# Designing an antibody Fv against a DUF2551 domain-containing protein

The target is a DUF2551 domain-containing protein: MGSIRSKIKSRVEKFIEVDSTGYRRAILCIFIKVKKATIDELHEMLGKKYNVSRNTVASMVGYIHSKLGILRSHKESYKTPMVYTLREEYLDLLMKVVNTPPESSNDAIA

The starting Fv, numbered sequentially along its heavy (H:) and light (L:) chains, is: VH: QVQLKESGPGLVAPSQSLSITCTVSGFSLTSHRFHWVRQPPGKGLEWLGIIRYRGSKGYDSALMSRLSISKDNSKSQVFLKMNSLQSTDTAMYYCASSHPTTGNQMEYWGQGTLVTVSA VL: DVLMTQTPLSLPVSLGDQASISCRSSQIVKDEFGVNLLEWYLQKPGQSPKLLIYKASDRASGVPDRFSGSGSGTDFTLKISGVEAEDLGVYYCFQVLGDQPTFGGGTQLEIK

Predicted structure:
């Protein structure tokens, strides 16, 4: 029986593996760094490097939240924006998947 | 400087197998995705398949029963194998790679290697 | 499979003219996040293809400003303002949605 961590790891690996735009890895890197953010904050941070719309960022964060299961969401009140927070139990897993070269134990170019 | 160079057999008989090697310099295979593309003489480009940095693969659906893509990270080589060759497999074969941070775009291309399938 | 139809098949122009090449897909080529996964490549005579445009409108590194891409969904256009002799070749659109990326048939840009 596969653990829940193992299933989440597989989902994150697949999410990055098929990244056609580079946006998927970049959003995950931001969450590793800042731990929590609103959609507007993520859009601003991504906008420093990418030409990406706010709607695309919102859609991707929604996907990461609902399909990968590595974020939780919270509002202080109905007047404040939703804050998405990286679930701390998956930080180490996410760091490993995002920063680790795939399929290599000795993968240095000679 | 990033370079990709294809090396293939040149002339191959029908029904035999094709093996082409793409030799890569200037970056690690584990940080990039690699595509194979072919072009029959006088015709357009045809995408054949991809190997991603984690080793997952995708193939053109019409050719997938005859194609195999693999890589050797320690030798900086990507391989294309195609079985049951026909004359219609005569083409220029290219390897191409994406930049690690910009997605799957084929930003780097080899010069190509011509494979002729003839009796 | 997504069919990519390019028009025209051949485009004769004079140096300095504008050129416009159309690419139409049989399906919408936006991903689940609304990004148009459409690229343009140029293959000059005797050379390997080179990336010009990705995400429908983003120029690749080193590509001159006279190349511009536009469109969304199923209709895409590559425009070349002030065609130069070095622009001669065959232009291909390429969709990268899902597991079966496909090239268009090509448009040959010819200098009159």
């Amino acid at each position: 029986m596969g653990s829940i961590r193992s299933k989440i790891k597989s989902r994150v690996e697949k999410f990055i593996e098929v990244d056609s735009t580079g946006y998927r890895r970049a959003i995950l890197c931001i969450f590793i760094k800042v731990k929590k953010a609103t959609i507007d904050e993520l859009h601003e941070m991504l906008g420093k490097k990418y030409n990406v719309s706010r709607n695309t960022v919102a859609s991707m964060v929604g996907y990461i939240h609902s399909k990968l299961g590595i974020l939780r969401s919270h509002k202080e009140s109905y007047k404040t924006p939703m804050v998405y927070t990286l679930r701390e139990e998956y930080l180490d897993l996410l760091m490993k998947v995002v920063n680790t070269p795939p399929e290599s134990s000795n993968d240095a170019i000679a | 400087q990033v370079q990709l160079k294809e090396s293939g057999p040149g002339l191959v008989a029908p029904s035999q197998s094709l093996s082409i090697t793409c030799t890569v310099s200037g970056f690690s295979l584990t940080s990039h995705r690699f595509h194979w593309v072919r072009q029959p003489p006088g015709k357009g480009l045809e995408w054949l398949g991809i190997i991603r940095y984690r080793g997952s693969k995708g193939y053109d659906s019409a050719l997938m029963s005859r194609l195999s893509i693999s890589k050797d990270n320690s030798k900086s080589q990507v391989f294309l194998k195609m079985n049951s060759l026909q004359s219609t497999d005569t083409a220029m074969y290219y390897c191409a790679s994406s930049h690690p941070t910009t997605g799957n775009q084929m930003e780097y291309w080899g010069q190509g290697t011509l494979v002729t399938v003839s009796a | 499979d997504v069919l990519m139809t390019q028009t025209p098949l051949s485009l004769p122009v004079s140096l300095g003219d504008q050129a416009s090449i159309s690419c139409r897909s049989s399906q919408i080529v936006k991903d689940e996040f609304g990004v148009n996964l459409l690229e343009w490549y140029l293959q000059k005579p005797g050379q390997s293809p080179k990336l010009l445009i990705y995400k429908a409108s983003d120029r690749a590194s080193g590509v001159p400003d006279r190349f511009s891409g536009s469109g969304s969904g199923t209709d895409f256009t590559l425009k070349i303002s002030g065609v130069e002799a070095e622009d001669l070749g065959v232009y291909y659109c390429f969709q990268v949605l899902g597991d079966q990326p496909t090239f268009g048939g090509g448009t040959q840009l010819e200098i009159k």

Every structure and binding outcome described here is a computed prediction, and none has been measured.

## The CDR loops at target Tyr50, Phe15 and Glu17

What does H:Thr101Gln + L:Phe33Tyr do to the starting design? The variant ranks far worse and has no reliable predicted pose. Originally, the H:Thr101 backbone hydrogen-bonds to target Tyr50, while L:Phe33 nestles among target Phe15, Ser59, Met60 and Tyr63. An added hydroxyl may be unwelcome in that largely nonpolar patch, though either mutation could be responsible.

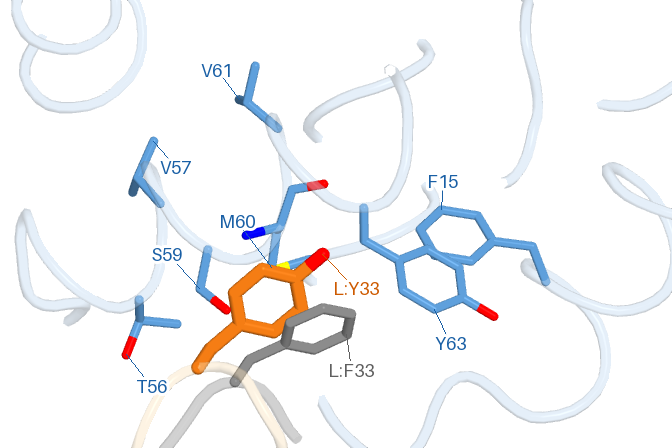
L:Phe33Tyr is overlaid on the earlier pose near target Phe15, Met60 and Tyr63, with the old side chain gray, the new one orange and target residues blue. Only one of the repeated predictions is pictured each time, with dashes for its possible hydrogen bonds; the text counts only contacts that most of the models share.

How does H:Arg52Phe + H:Tyr53Gly fare? It ranks worse than the start, and its placement is uncertain. H:Arg52 had rested against target Glu17, and H:Tyr53 had hydrogen-bonded to target Arg25. Losing a positive charge beside an acid could hurt, as could removing the neighboring side chain entirely.

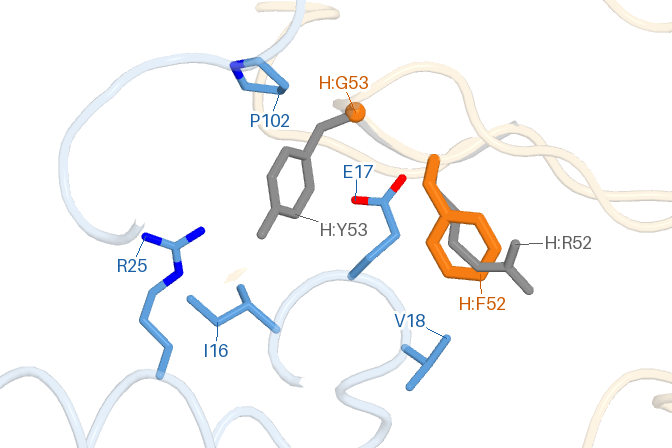
H:Arg52Phe + H:Tyr53Gly is overlaid on the earlier pose beside target Glu17 and Arg25.

What about H:Arg33Pro alone? This variant ranks far better and becomes the running best. The arginine had hydrogen-bonded to the backbone of target Ile16, Glu17 and Asp19, whereas proline makes no lasting contact. The binder shifts, bringing H:Thr30 against target Pro101 and H:Tyr53 against target Arg25, while H:Asn104 trades a backbone bond with target Ser20 for a bond to target Asp19. The benefit probably comes from this repositioning.

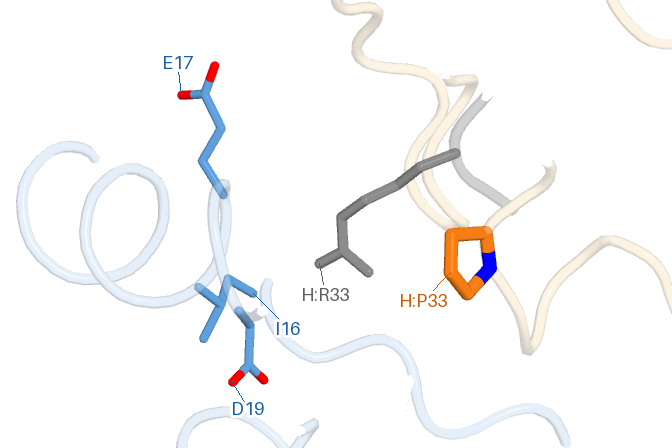
H:Arg33Pro is shown with target Ile16, Glu17 and Asp19.

## CDR-H3 and the surrounding loops

With H:Pro33 in place, what comes of H:Thr101Glu + L:Asp31Glu + L:Asp99Ser? The combination ranks far worse. H:Glu101 forms a salt bridge with target Lys49, L:Glu31 still only grazes target Arg24, and L:Ser99 removes a negative charge near target Glu17. These changes look harmless or helpful, but the pose moves, breaking the bridge from H:Arg54 to target Glu13 and the packing of L:Val96 against target Ser20. Those losses may outweigh the gains.

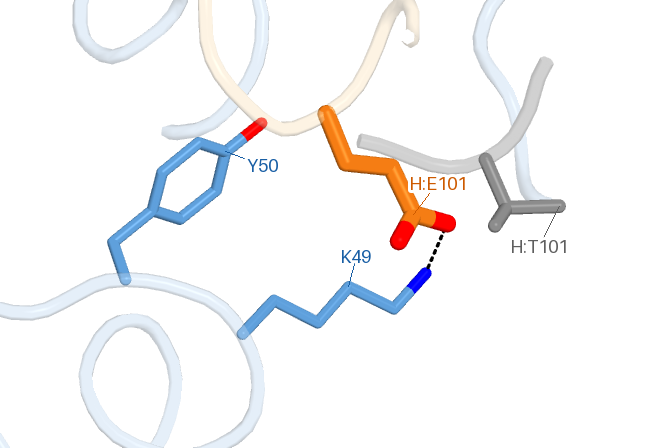
H:Thr101Glu appears beside target Lys49 and Tyr50, with the old binder laid onto the new pose.

Where does H:His99Asn + L:Pro101Phe land? It ranks far worse than the running best, with no dependable pose. Neither original residue steadily touches the target, so contacts do not explain the result. One or both may help shape the loops.

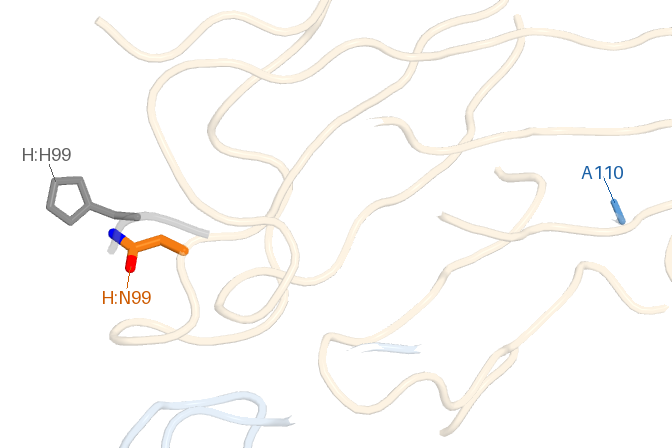
H:His99Asn is shown with target Ala110.

What happens with H:Thr30Arg + H:Arg54Gln + L:Leu37Ile? The variant ranks far worse and cannot be placed confidently. H:Thr30 had leaned on target Pro101, and L:Leu37 on target Ser20. H:Arg54 had paired with target Glu13 while packing against target Val97 and bonding to its backbone. Neutral glutamine cannot keep that salt bridge, one plausible cost among several.

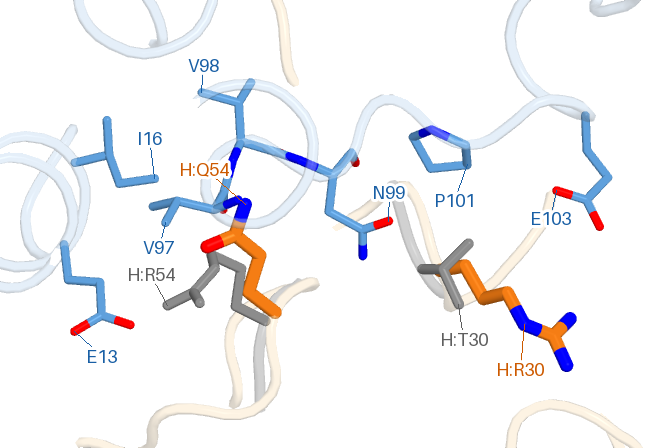
H:Thr30Arg + H:Arg54Gln is overlaid on the earlier pose near target Glu13, Val97 and Pro101.

How does H:Tyr53Phe + L:Asp58Glu + L:Val96Ile compare? It ranks far worse, leaving the pose unresolved. Beforehand, H:Tyr53 lies against target Arg25, L:Asp58 hydrogen-bonds to target Asn51, and L:Val96 holds target Ser20 through packing and a backbone bond. Each mutation is chemically conservative, and the contacts do not reveal which does the damage.

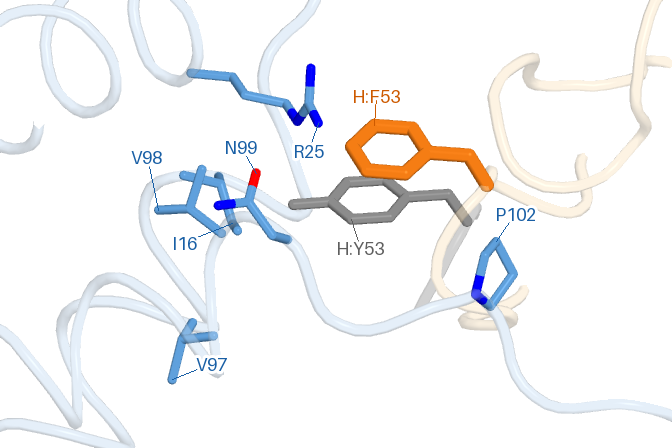
H:Tyr53Phe is shown among target Ile16, Arg25 and Val98.

And H:Pro33Tyr + H:Pro100Ile + H:Thr101Glu? This set ranks better, and all three mutations carry forward. H:Tyr33 only brushes target Ile16 and Asp19, but H:Ile100 packs against target Arg25 where proline had no steady partner. H:Glu101 turns a glancing contact with target Lys49 into packing and a salt bridge, and its backbone bonds to target Tyr50.

As the pose shifts, L:Asp31 also pairs with target Arg24, and H:Asn104 regains its backbone bond with target Ser20. Since H:Thr101Glu also appeared in a variant that ranked far worse, its salt bridge alone does not guarantee a gain.

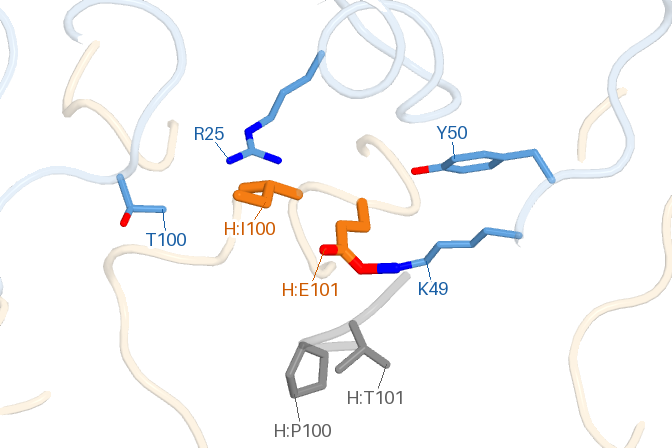
H:Pro100Ile + H:Thr101Glu appears near target Arg25, Lys49 and Tyr50, with the old binder laid onto the new pose.

## Along the target from Glu17 to Arg25

What is the effect of H:Arg52His + H:Gln105Tyr? Against the new running best, it ranks far worse. Histidine preserves arginine's packing against target Glu17 and the bond to its backbone, but loses the salt bridge. H:Tyr105, like the glutamine, only skims target Ser20. The missing charge is the likeliest cause, although it is not tested alone.

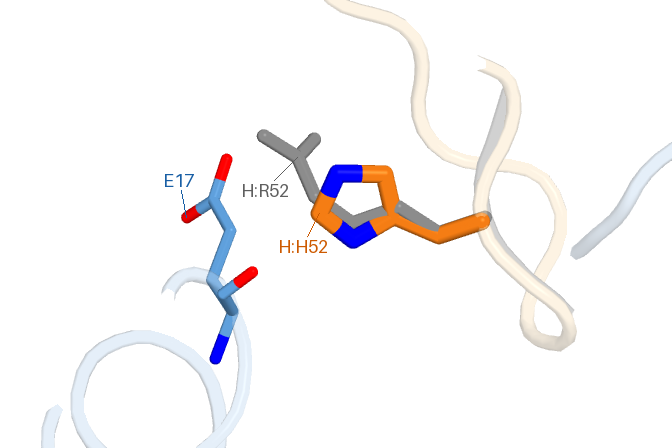
H:Arg52His is shown beside target Glu17.

How does the design respond to H:Arg54Val + H:Glu101Trp? It ranks worse. H:Val54 touches target Glu17 and Pro102 instead of target Val97 and Ile109, while H:Trp101 exchanges the bridge to target Lys49 for packing against target Arg25 and Cys29. In the shifted pose, H:Arg52 also loses its bridge to target Glu17. The new packing seems not to repay the lost charge pairs.

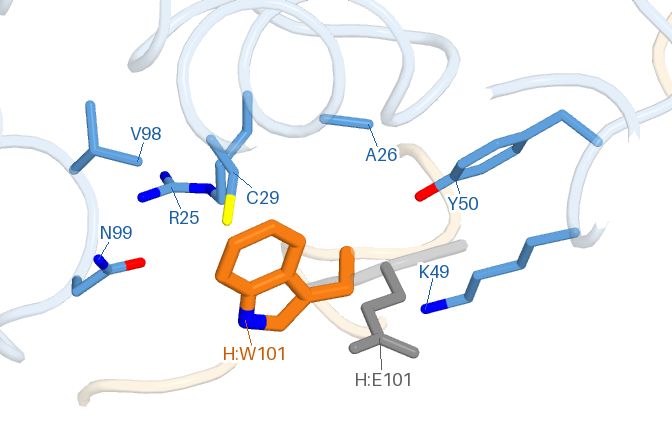
H:Glu101Trp is shown with target Arg25, Cys29, Lys49 and Tyr50.

What does L:Asp31Asn + L:Phe33Trp + L:Asp99Gly bring? The result ranks far worse, and no trustworthy pose emerges. L:Asn31 lacks the charge that paired with target Arg24, and tryptophan may be too bulky for the site L:Phe33 fills. L:Asp99 had hardly reached target Val18, though glycine could loosen its loop.

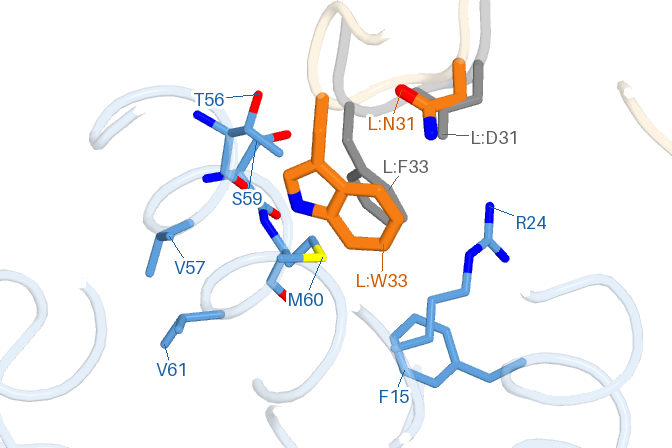
L:Asp31Asn + L:Phe33Trp is overlaid on the earlier pose near target Phe15, Arg24 and Met60.

What about L:Leu37Phe by itself? This single mutation ranks far worse. Both side chains sit against target Ser20, but with phenylalanine the backbone bond from L:Val96 to that serine disappears. The larger, stiffer ring probably crowds a closely fitted spot.

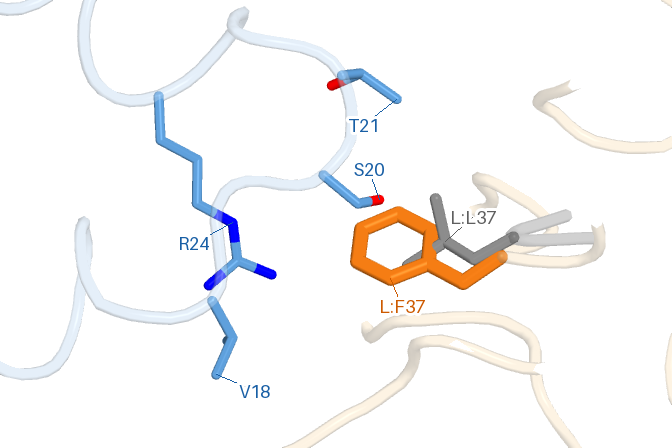
L:Leu37Phe is shown near target Val18, Ser20, Thr21 and Arg24.

How does H:Gly103Tyr turn out? It ranks far worse, without a settled pose. The glycine lies just within reach of the target loop from Asp19 to Gly22. There may be no room for a ring, or CDR-H3 may need glycine's unusual backbone freedom.

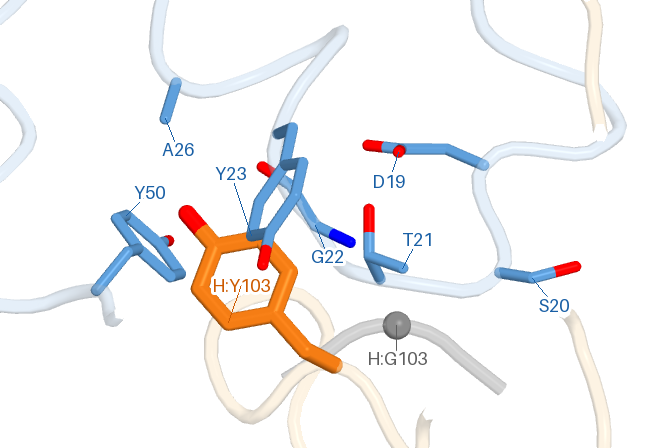
H:Gly103Tyr is overlaid on the earlier pose beside target Asp19, Ser20, Thr21 and Gly22.

## CDR-H2 and the flanks of the interface

What follows from H:Tyr53Trp + L:Val96Ile? The pair ranks better and joins the running best. H:Tyr53 had touched target Thr100 and bonded to the backbone of target Val98. Tryptophan gives up that bond but spreads across target Ile16, Arg25, Val98, Thr100 and Pro101.

L:Ile96 keeps only a faint contact with target Ser20, and the links from L:Asp31 to target Arg24 and from L:Lys55 to target Asn51 vanish. The broad indole ring is therefore the likelier source of the gain, though no variant isolates it.

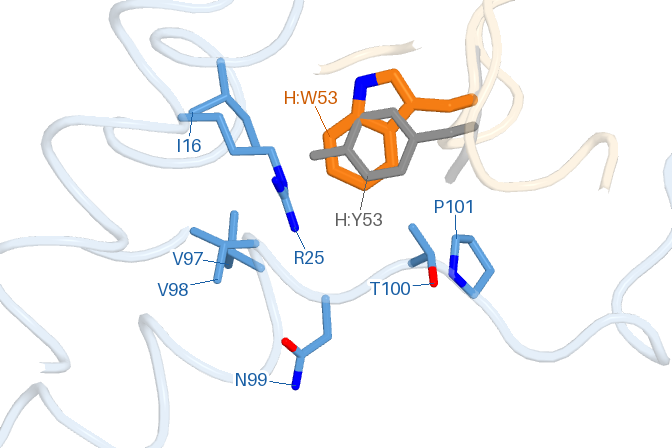
H:Tyr53Trp is shown among target Ile16, Arg25, Val98, Thr100 and Pro101.

Where does H:Gly55Ala leave the design? It ranks about the same, so glycine stays. Either residue only grazes target Asp107, suggesting that the extra methyl group finds little to grip or disturb.

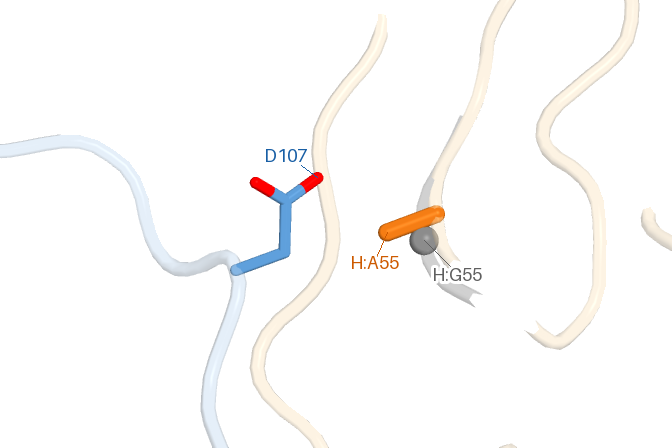
H:Gly55Ala is shown beside target Asp107.

How does H:Glu101Tyr + H:Thr102Asn + L:Asp58Asn perform? This variant ranks far worse. H:Tyr101 lies against target Arg25 and Lys49 but cannot form glutamate's salt bridge. H:Asn102 makes only slight contacts, as threonine did, and L:Asn58 keeps the bond to target Asn51. Elsewhere, L:Phe33 loses its packing against target Arg24. Removing the charge opposite target Lys49 plausibly contributes.

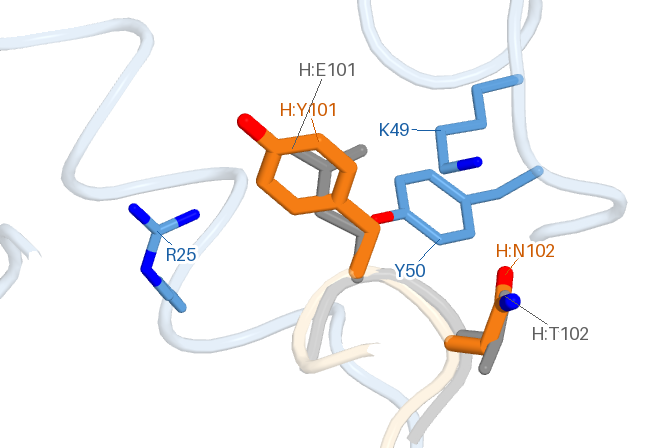
H:Glu101Tyr + H:Thr102Asn is shown with target Arg25, Lys49 and Tyr50.

What results from H:Lys57Arg + L:Glu32Arg + L:Phe33Leu? Together they rank far worse. H:Arg57 maintains the bridge to target Asp107, but the charge reversal at L:32 replaces a bridge to target Arg24 with contacts to target Tyr63. The smaller L:Leu33 no longer packs against target Phe15 or Tyr63. Both light-chain mutations are reasonable suspects.

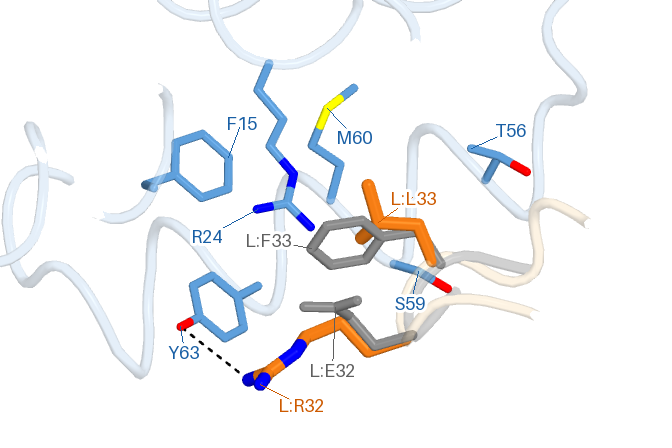
L:Glu32Arg + L:Phe33Leu is shown near target Phe15, Arg24, Met60 and Tyr63.

## The whole interface

The best design overall is: VH: QVQLKESGPGLVAPSQSLSITCTVSGFSLTSHYFHWVRQPPGKGLEWLGIIRWRGSKGYDSALMSRLSISKDNSKSQVFLKMNSLQSTDTAMYYCASSHIETGNQMEYWGQGTLVTVSA VL: DVLMTQTPLSLPVSLGDQASISCRSSQIVKDEFGVNLLEWYLQKPGQSPKLLIYKASDRASGVPDRFSGSGSGTDFTLKISGVEAEDLGVYYCFQILGDQPTFGGGTQLEIK

It differs from the start by H:Arg33Tyr + H:Tyr53Trp + H:Pro100Ile + H:Thr101Glu + L:Val96Ile, ranks far better, and has a confidently predicted interface.

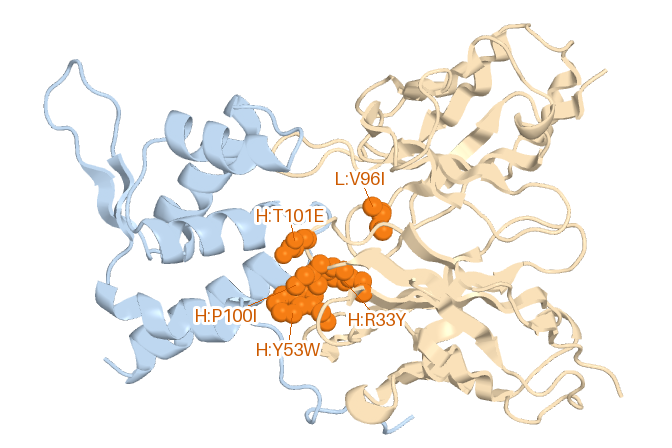
The final complex shows the target in pale blue and the binder in pale orange, with side chains that differ from the start as orange spheres.

The predictions favor a binder that matches this target's charges: H:Arg52 and H:Arg54 opposite target Glu17 and Glu13, and H:Glu101 and L:Glu32 opposite target Lys49 and Arg24. They also favor a broad aromatic at H:53 and a branched hydrophobe at H:100, both against target Arg25, with phenylalanine at L:33 against target Phe15, Met60 and Tyr63. These preferences are inferred from combined mutations.

Single mutations give clearer guidance on what to avoid. Arginine at H:33 is disfavored despite its hydrogen bonds, so a well-connected residue can still be worth replacing. Around target Ser20, where H:Asn104 hydrogen-bonds, the predictions favor keeping leucine at L:37 and glycine at H:103, and avoiding aromatic bulk at either position.